The target is the RNase III domain of ribonuclease 3 from Anaplasma marginale.

Target sequence: ALKIYEATGYQFRDLDLLLEALTHPRLSYKSAANYERLEFLGDAVLSMTVSEMLYRLFPDDDEGCLTRKRTALVRGSEVVEIARSIGLGELILMSGGERTCGGSDNPGTLENALEALIGAMYMDGG

Starting minibinder: HLSRLEMAALIARMLARAGGSLESLAISHKFFAENGFTPADRRLVDRVRKRKGVTEEDLERAL

Predicted structure:
Amino acid sequence: ALKIYEATGYQFRDLDLLLEALTHPRLSYKSAANYERLEFLGDAVLSMTVSEMLYRLFPDDDEGCLTRKRTALVRGSEVVEIARSIGLGELILMSGGERTCGGSDNPGTLENALEALIGAMYMDGG
Amino acid sequence: HLSRLEMAALIARMLARAGGSLESLAISHKFFAENGFTPADRRLVDRVRKRKGVTEEDLERAL
Repeated sequence: ALKIYEATGYQFRDLDLLLEALTHPRLSYKSAANYERLEFLGDAVLSMTVSEMLYRLFPDDDEGCLTRKRTALVRGSEVVEIARSIGLGELILMSGGERTCGGSDNPGTLENALEALIGAMYMDGG
Repeated sequence: HLSRLEMAALIARMLARAGGSLESLAISHKFFAENGFTPADRRLVDRVRKRKGVTEEDLERAL
């Protein structure tokens, strides 16, 4: 929780929600206890939030220009770099086997977990 | 309750911290310039900007 606060300024109220966002699917037999559902939500929250930011910041841009900027900001490689910058890989709960196989550095896992974290922030904040 | 502005600020901080592209930093800088820098946000953006070797004018030109 502290590292999330230091990186983002957001303090979680519901730590079970934070734990869910950080739980790799291979630790859970059922997906309801891992980050996948929050990832689904977080993808939409990220896209909407960035869309609104760009709309307000660039009132003279047409739709094509806004779309290009949004794509550049939310593409998977950017999401992965954000996850790396806050050390998210070390925070994800995964099996010893998964961690030994480099799961904490897996770009897909990092992207999914960051999107899940964003979804969790949205749910916890509202 | 987390406002849309608060969520946008969280995203802008994350984009700046990643420091991956000049465009991401420039957009974060513009967001804070229009909505207000906290001292911590100012320090973050300045730290990343200086690491990249660019001025605030360079960020404005990137957009």

Every structure and every verdict on binding here comes from computation, not from experiment.

## Variant 1

We begin by changing the binder's leucine 15 to methionine and arginine 17 to lysine, and the variant roughly matches the start in silico. Met15 rests against target Leu73 as the leucine does, while position 17 moves from target Ala7 to Ser85. Binder Ile11 loses some packing and Ser24 a hydrogen bond, at no evident net cost. The start remains our working design.

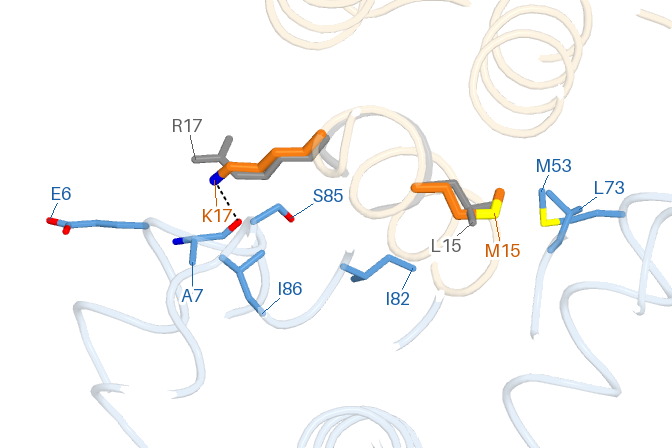
Arginine 17 to lysine and leucine 15 to methionine, with old side chains gray, new ones orange, and target residues including Ala7, Leu73 and Ser85 blue. Dashes in these pictures mark polar contacts in a single prediction; the text goes by what most predictions agree on, which may be fewer bonds.

## Variant 2

Leucine 10 to serine, with leucine 63 to phenylalanine, also comes out about level in silico. Ser10 gives up target Tyr10 but hydrogen-bonds to the backbone of Thr8. Phe63 keeps target Phe58 and adds Lys69 and Leu73. Gains and losses may cancel, and we keep neither mutation.

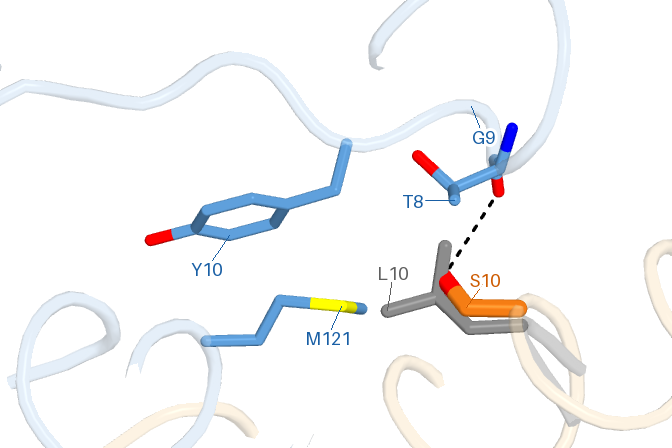
Leucine 10 to serine, beside target Thr8, Gly9, Tyr10 and Met121.

## Variant 3

With isoleucine 11 to methionine and leucine 63 to tyrosine, the binder underperforms the working design in silico. In the first helix, Met11 trades target Thr49 and Ile118 for Val50, and nearby binder Met7 loses target Met121 and Tyr122. Tyr63 simply retains target Phe58, so disturbed helix packing seems the likelier cause.

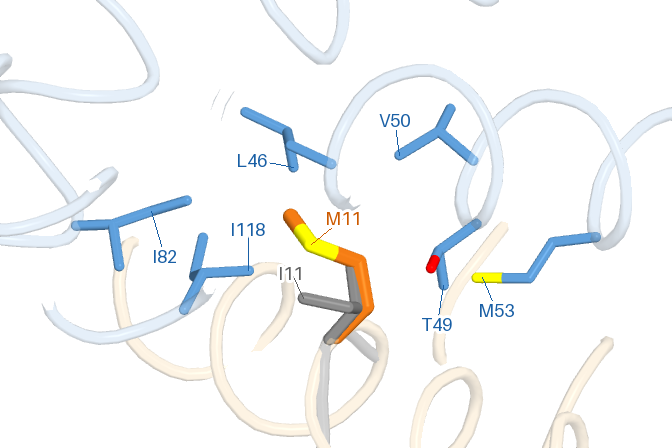
Isoleucine 11 to methionine, among target Leu46, Thr49, Val50, Met53 and Ile118.

## Variant 4

Changing histidine 1 to glycine and alanine 8 to lysine makes little difference in silico. Lys8 forms a salt bridge with target Glu52, but also sits near the positive Arg56, which may offset the attraction. Gly1 loses the histidine's hydrogen bond to the backbone of target Gly125. The working design stands.

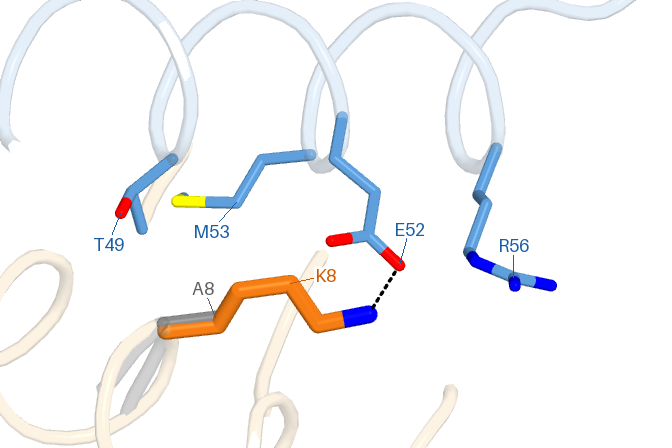
Alanine 8 to lysine, facing target Thr49, Glu52, Met53 and Arg56.

## Variant 5

Next come leucine 2 to glycine and alanine 18 to leucine, a pair that underperforms in silico. Binder Leu2 lies against target Tyr10 and shares a backbone hydrogen bond with Gly125; glycine holds neither. Leu18 adds target Glu78 to its neighbours Glu81 and Ile82, but more hydrocarbon beside acidic groups is probably poor compensation.

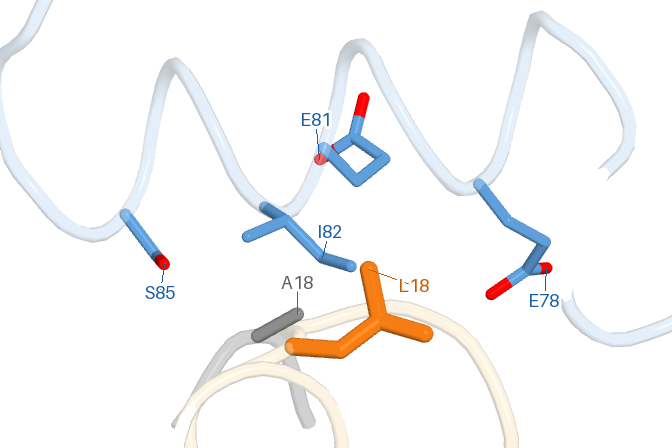
Alanine 18 to leucine, near target Glu78, Glu81, Ile82 and Ser85.

## Variant 6

Now we change methionine 7 to phenylalanine and leucine 15 to phenylalanine, and this variant outperforms the working design in silico. Phe7 keeps target Val45, Met121 and Tyr122, though it lets go of Thr49. Where Leu15 reaches only target Leu73, Phe15 also reaches Val50 and Ile82. The two rings on the first helix plausibly fill this hydrophobic surface better, although we cannot separate their effects. Both carry forward.

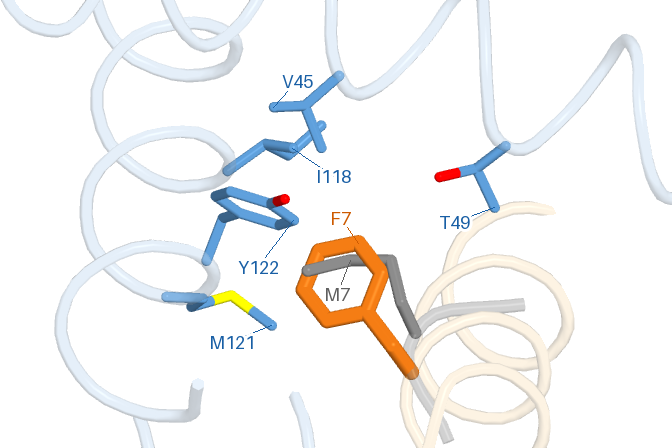
Methionine 7 to phenylalanine, with target Val45, Thr49, Met121 and Tyr122.

## Variant 7

Alanine 18 to isoleucine, together with serine 24 to threonine, underperforms by a wide margin in silico. Ile18 adds contact with target Glu81. Thr24 leans on target Leu73 instead of hydrogen-bonding to Glu78, and binder Ser21 loses its bond to that glutamate too. Losing both polar contacts may matter, as may the bulk at position 18.

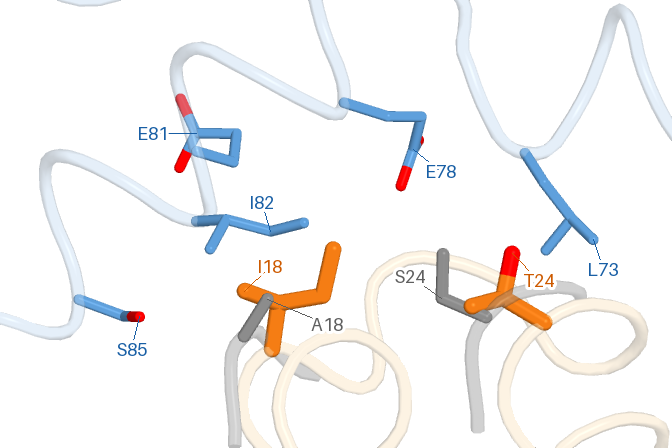
Alanine 18 to isoleucine and serine 24 to threonine, near target Leu73, Glu78, Glu81 and Ile82.

## Variant 8

When we change the binder's glycine 19 to alanine and valine 45 to phenylalanine, it outperforms the working design in silico. Neither position, one in a loop and one in the third helix, keeps hold of the target before or after, so direct contacts do not explain this. Elsewhere, binder Glu23 gains a salt bridge to target Arg68 and binder Phe15 reaches target Leu46, while other contacts disappear. The binder's own fold may be settling differently. We keep both mutations.

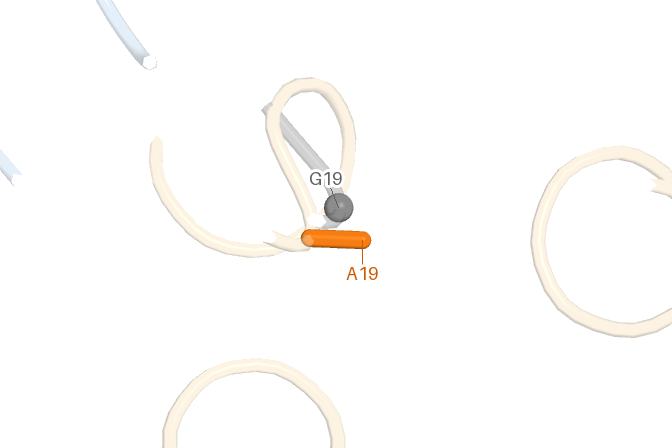
Glycine 19 to alanine, with no target residue near enough to show.

## Variant 9

Phenylalanine 7 to leucine plus methionine 14 to glycine underperforms sharply in silico. Leu7 only grazes the patch the ring occupies. Gly14 loses the methionine's packing against target Thr8 and Met121 and scarcely reaches Ile82. Both mutations remove hydrophobic bulk, and glycine may also loosen the helix.

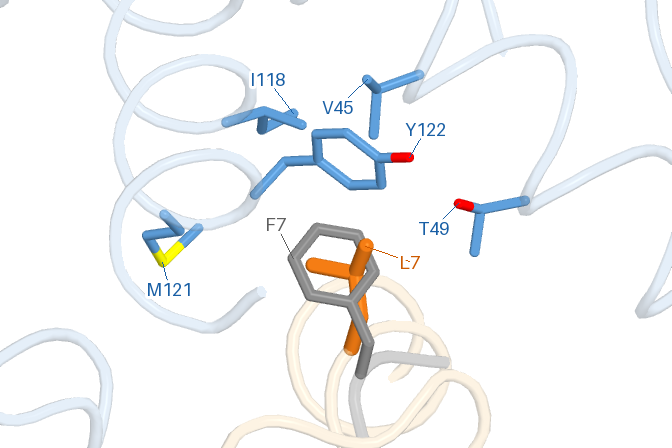
Phenylalanine 7 to leucine, opposite target Val45, Thr49, Met121 and Tyr122.

## Variant 10

Here we pair phenylalanine 7 to valine with alanine 8 to serine, and in silico the result greatly underperforms the working design. Ser8 preserves the contact with target Met53. Val7, however, loses target Val45, Met121 and Tyr122 and merely brushes Thr49, suggesting that it is too short for this site.

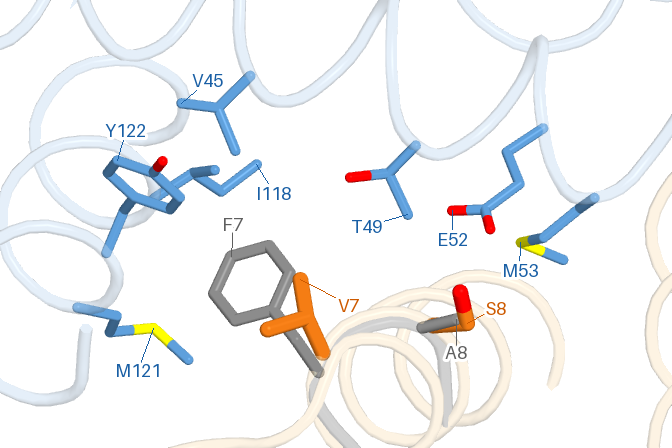
Phenylalanine 7 to valine and alanine 8 to serine, with target Val45, Met53, Met121 and Tyr122.

## Variant 11

The combination of arginine 4 to aspartate and phenylalanine 7 to glutamate underperforms heavily in silico. Asp4 cannot replace the arginine's salt bridge to target Glu52, and Glu7 makes only glancing contact with a largely nonpolar patch. Three replacements of binder Phe7 now point to the ring's importance, though each comes with another mutation.

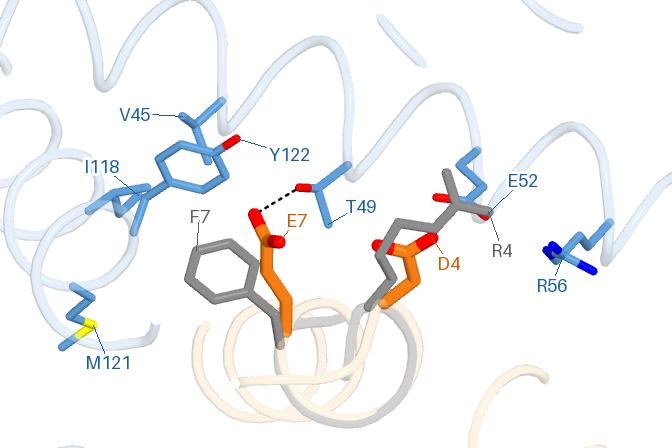
Phenylalanine 7 to glutamate and arginine 4 to aspartate, with target Val45, Glu52, Arg56 and Tyr122.

## Variant 12

Changing glycine 20 to arginine and serine 24 to histidine gives a binder that strongly underperforms in silico. Yet both positions gain contact: Arg20 with target Glu81, and His24 with target Leu73 and Glu78. Meanwhile, binder Met14 loses target Thr8 and Met121, and binder Phe15 loses target Leu46. The larger side chains may be nudging the first helix out of place.

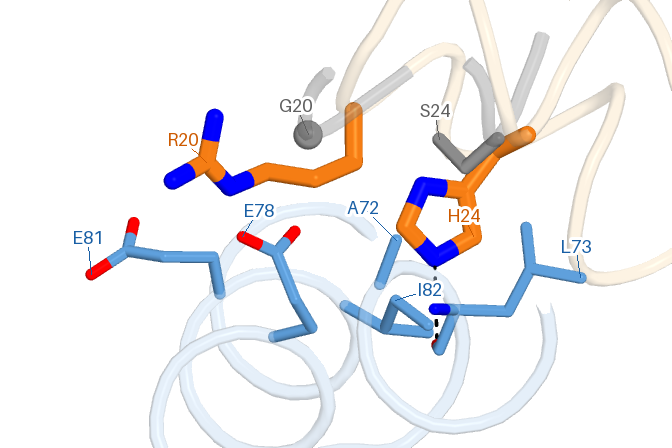
Serine 24 to histidine and glycine 20 to arginine, beside target Leu73, Glu78 and Glu81.

## Variant 13

On the second helix, glutamate 23 to valine with lysine 30 to tyrosine underperforms severely in silico. Val23 exchanges the salt bridge to target Arg68 for contact with Leu73. Tyr30 keeps the lysine's partners, target Leu57 and Phe58, but binder Ile27 loses target Leu54 and Phe58. Either the missing charge pair or the thinner packing could be responsible.

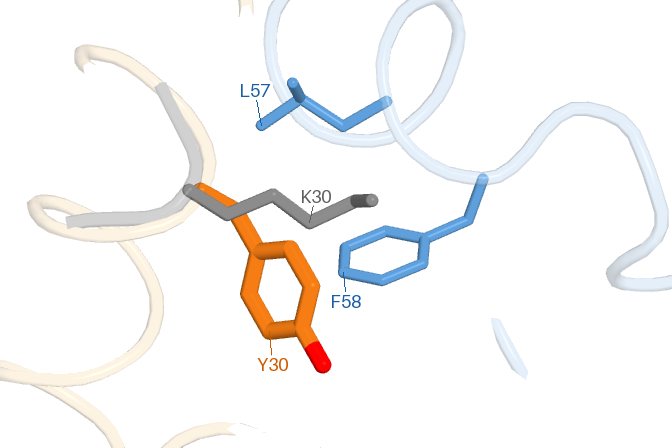
Lysine 30 to tyrosine, against target Leu57 and Phe58.

## Variant 14

We turn to arginine 4 to lysine and isoleucine 27 to aspartate, which together underperform by a large amount in silico. No reliable bound arrangement emerges, so we cannot read the new contacts. In the working design, Ile27 nestles among target Leu54, Phe58, Lys69 and Leu73. A carboxylate in that mostly hydrophobic site is likely more disruptive than the charge-preserving change at position 4.

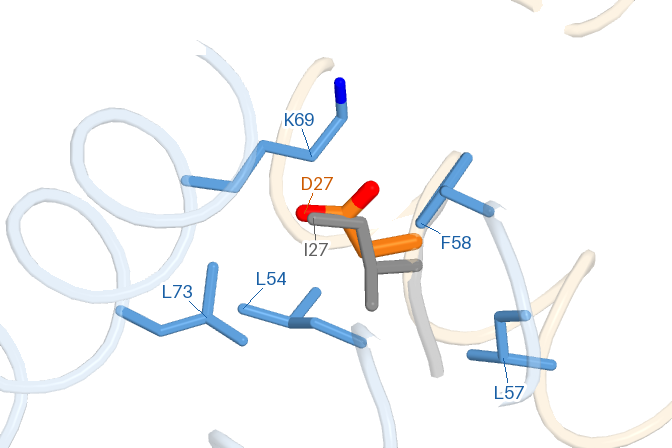
Isoleucine 27 to aspartate, overlaid on the working design's pose, with target Leu54, Phe58, Lys69 and Leu73.

## Variant 15

With histidine 1 to lysine and serine 21 to lysine, the variant markedly underperforms in silico. Lys1 loses the histidine's hydrogen bond and packing with target Gly126, while Lys21 replaces a hydrogen bond to target Glu78 with a salt bridge. These modest changes in the binder's loops do not readily explain so large a drop.

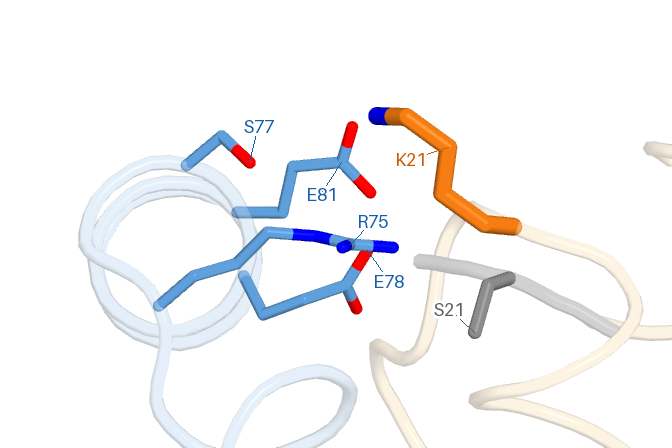
Serine 21 to lysine, near target Arg75, Ser77, Glu78 and Glu81.

## Variant 16

Serine 24 to aspartate and lysine 30 to arginine jointly underperform in silico. Arg30 stays on target Phe58 and hydrogen-bonds to the backbone of Leu57. Asp24 brings a negative charge close to target Glu78, and binder Ser21 loses its bond there, so repulsion is a reasonable suspect.

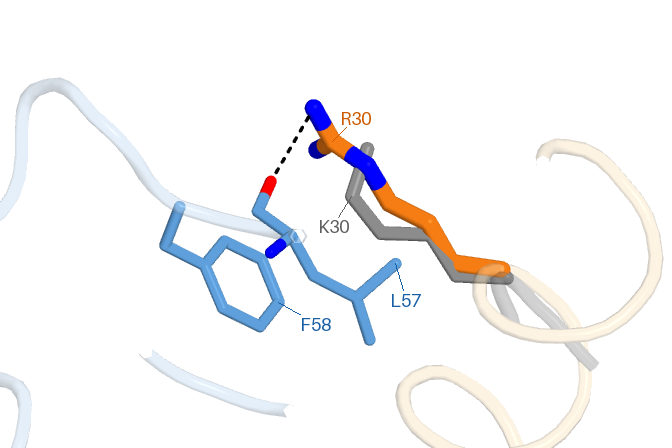
Lysine 30 to arginine, alongside target Leu57 and Phe58.

## Variant 17

Changing phenylalanine 15 to tyrosine and arginine 49 to methionine yields a variant that outperforms the working design in silico. Tyr15 gives up target Leu46 but retains Val50, Leu73 and Ile82, and adds a hydrogen bond to the Leu73 backbone. Binder Ser24 also regains its bond to target Glu78. Position 49, in the third helix, has no lasting target contact either way. The new hydroxyl is a tempting explanation, but it is not tested alone. We keep both mutations.

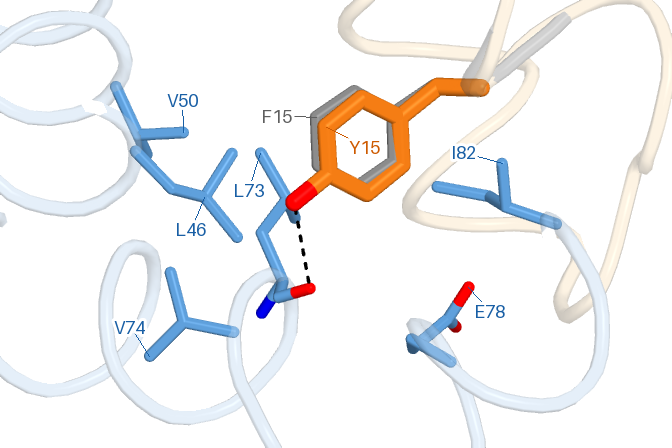
Phenylalanine 15 to tyrosine, among target Leu46, Val50, Leu73 and Ile82.

## What this target wants

Variant 17 is the best design overall and far outperforms the start in silico, with a confidently predicted interface. Its new residues are Phe7, Tyr15, Ala19, Phe45 and Met49.

Final sequence: HLSRLEFAALIARMYARAAGSLESLAISHKFFAENGFTPADRRLFDRVMKRKGVTEEDLERAL

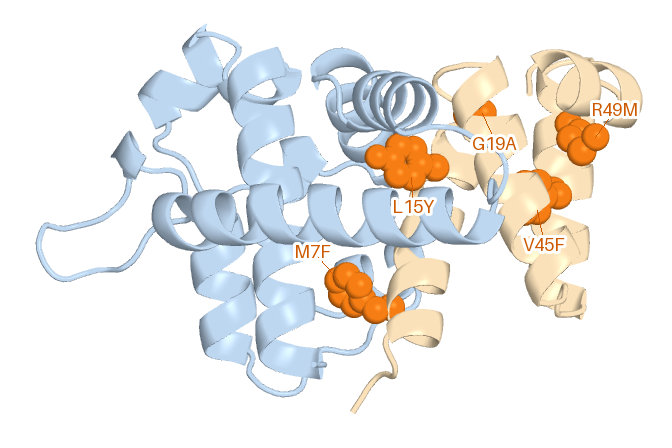
The final complex, with the target pale blue, the binder pale orange and side chains that differ from the start as orange spheres.

The predictions favor a broad hydrophobic face on the binder's first helix. That means an aromatic ring at position 7 against target Val45, Met121 and Tyr122, nonpolar bulk at binder positions 10, 11 and 14, and a tyrosine at 15 that both packs and hydrogen-bonds at target Leu73. On the second helix, they favor hydrophobic Ile27 against target Leu54, Phe58 and Leu73.

Around that core, the favored design keeps binder Leu2 on target Tyr10, pairs binder Arg4 and Glu23 with target Glu52 and Arg68, and offers small serines at 21 and 24 to target Glu78. Residues away from the interface appear to matter too.

The predictions disfavor smaller side chains at binder positions 7 and 14, acids at 7, 24 and 27, and added bulk at 18, 20, 21 and 24. Because the mutations come in pairs, each of these preferences remains an inference.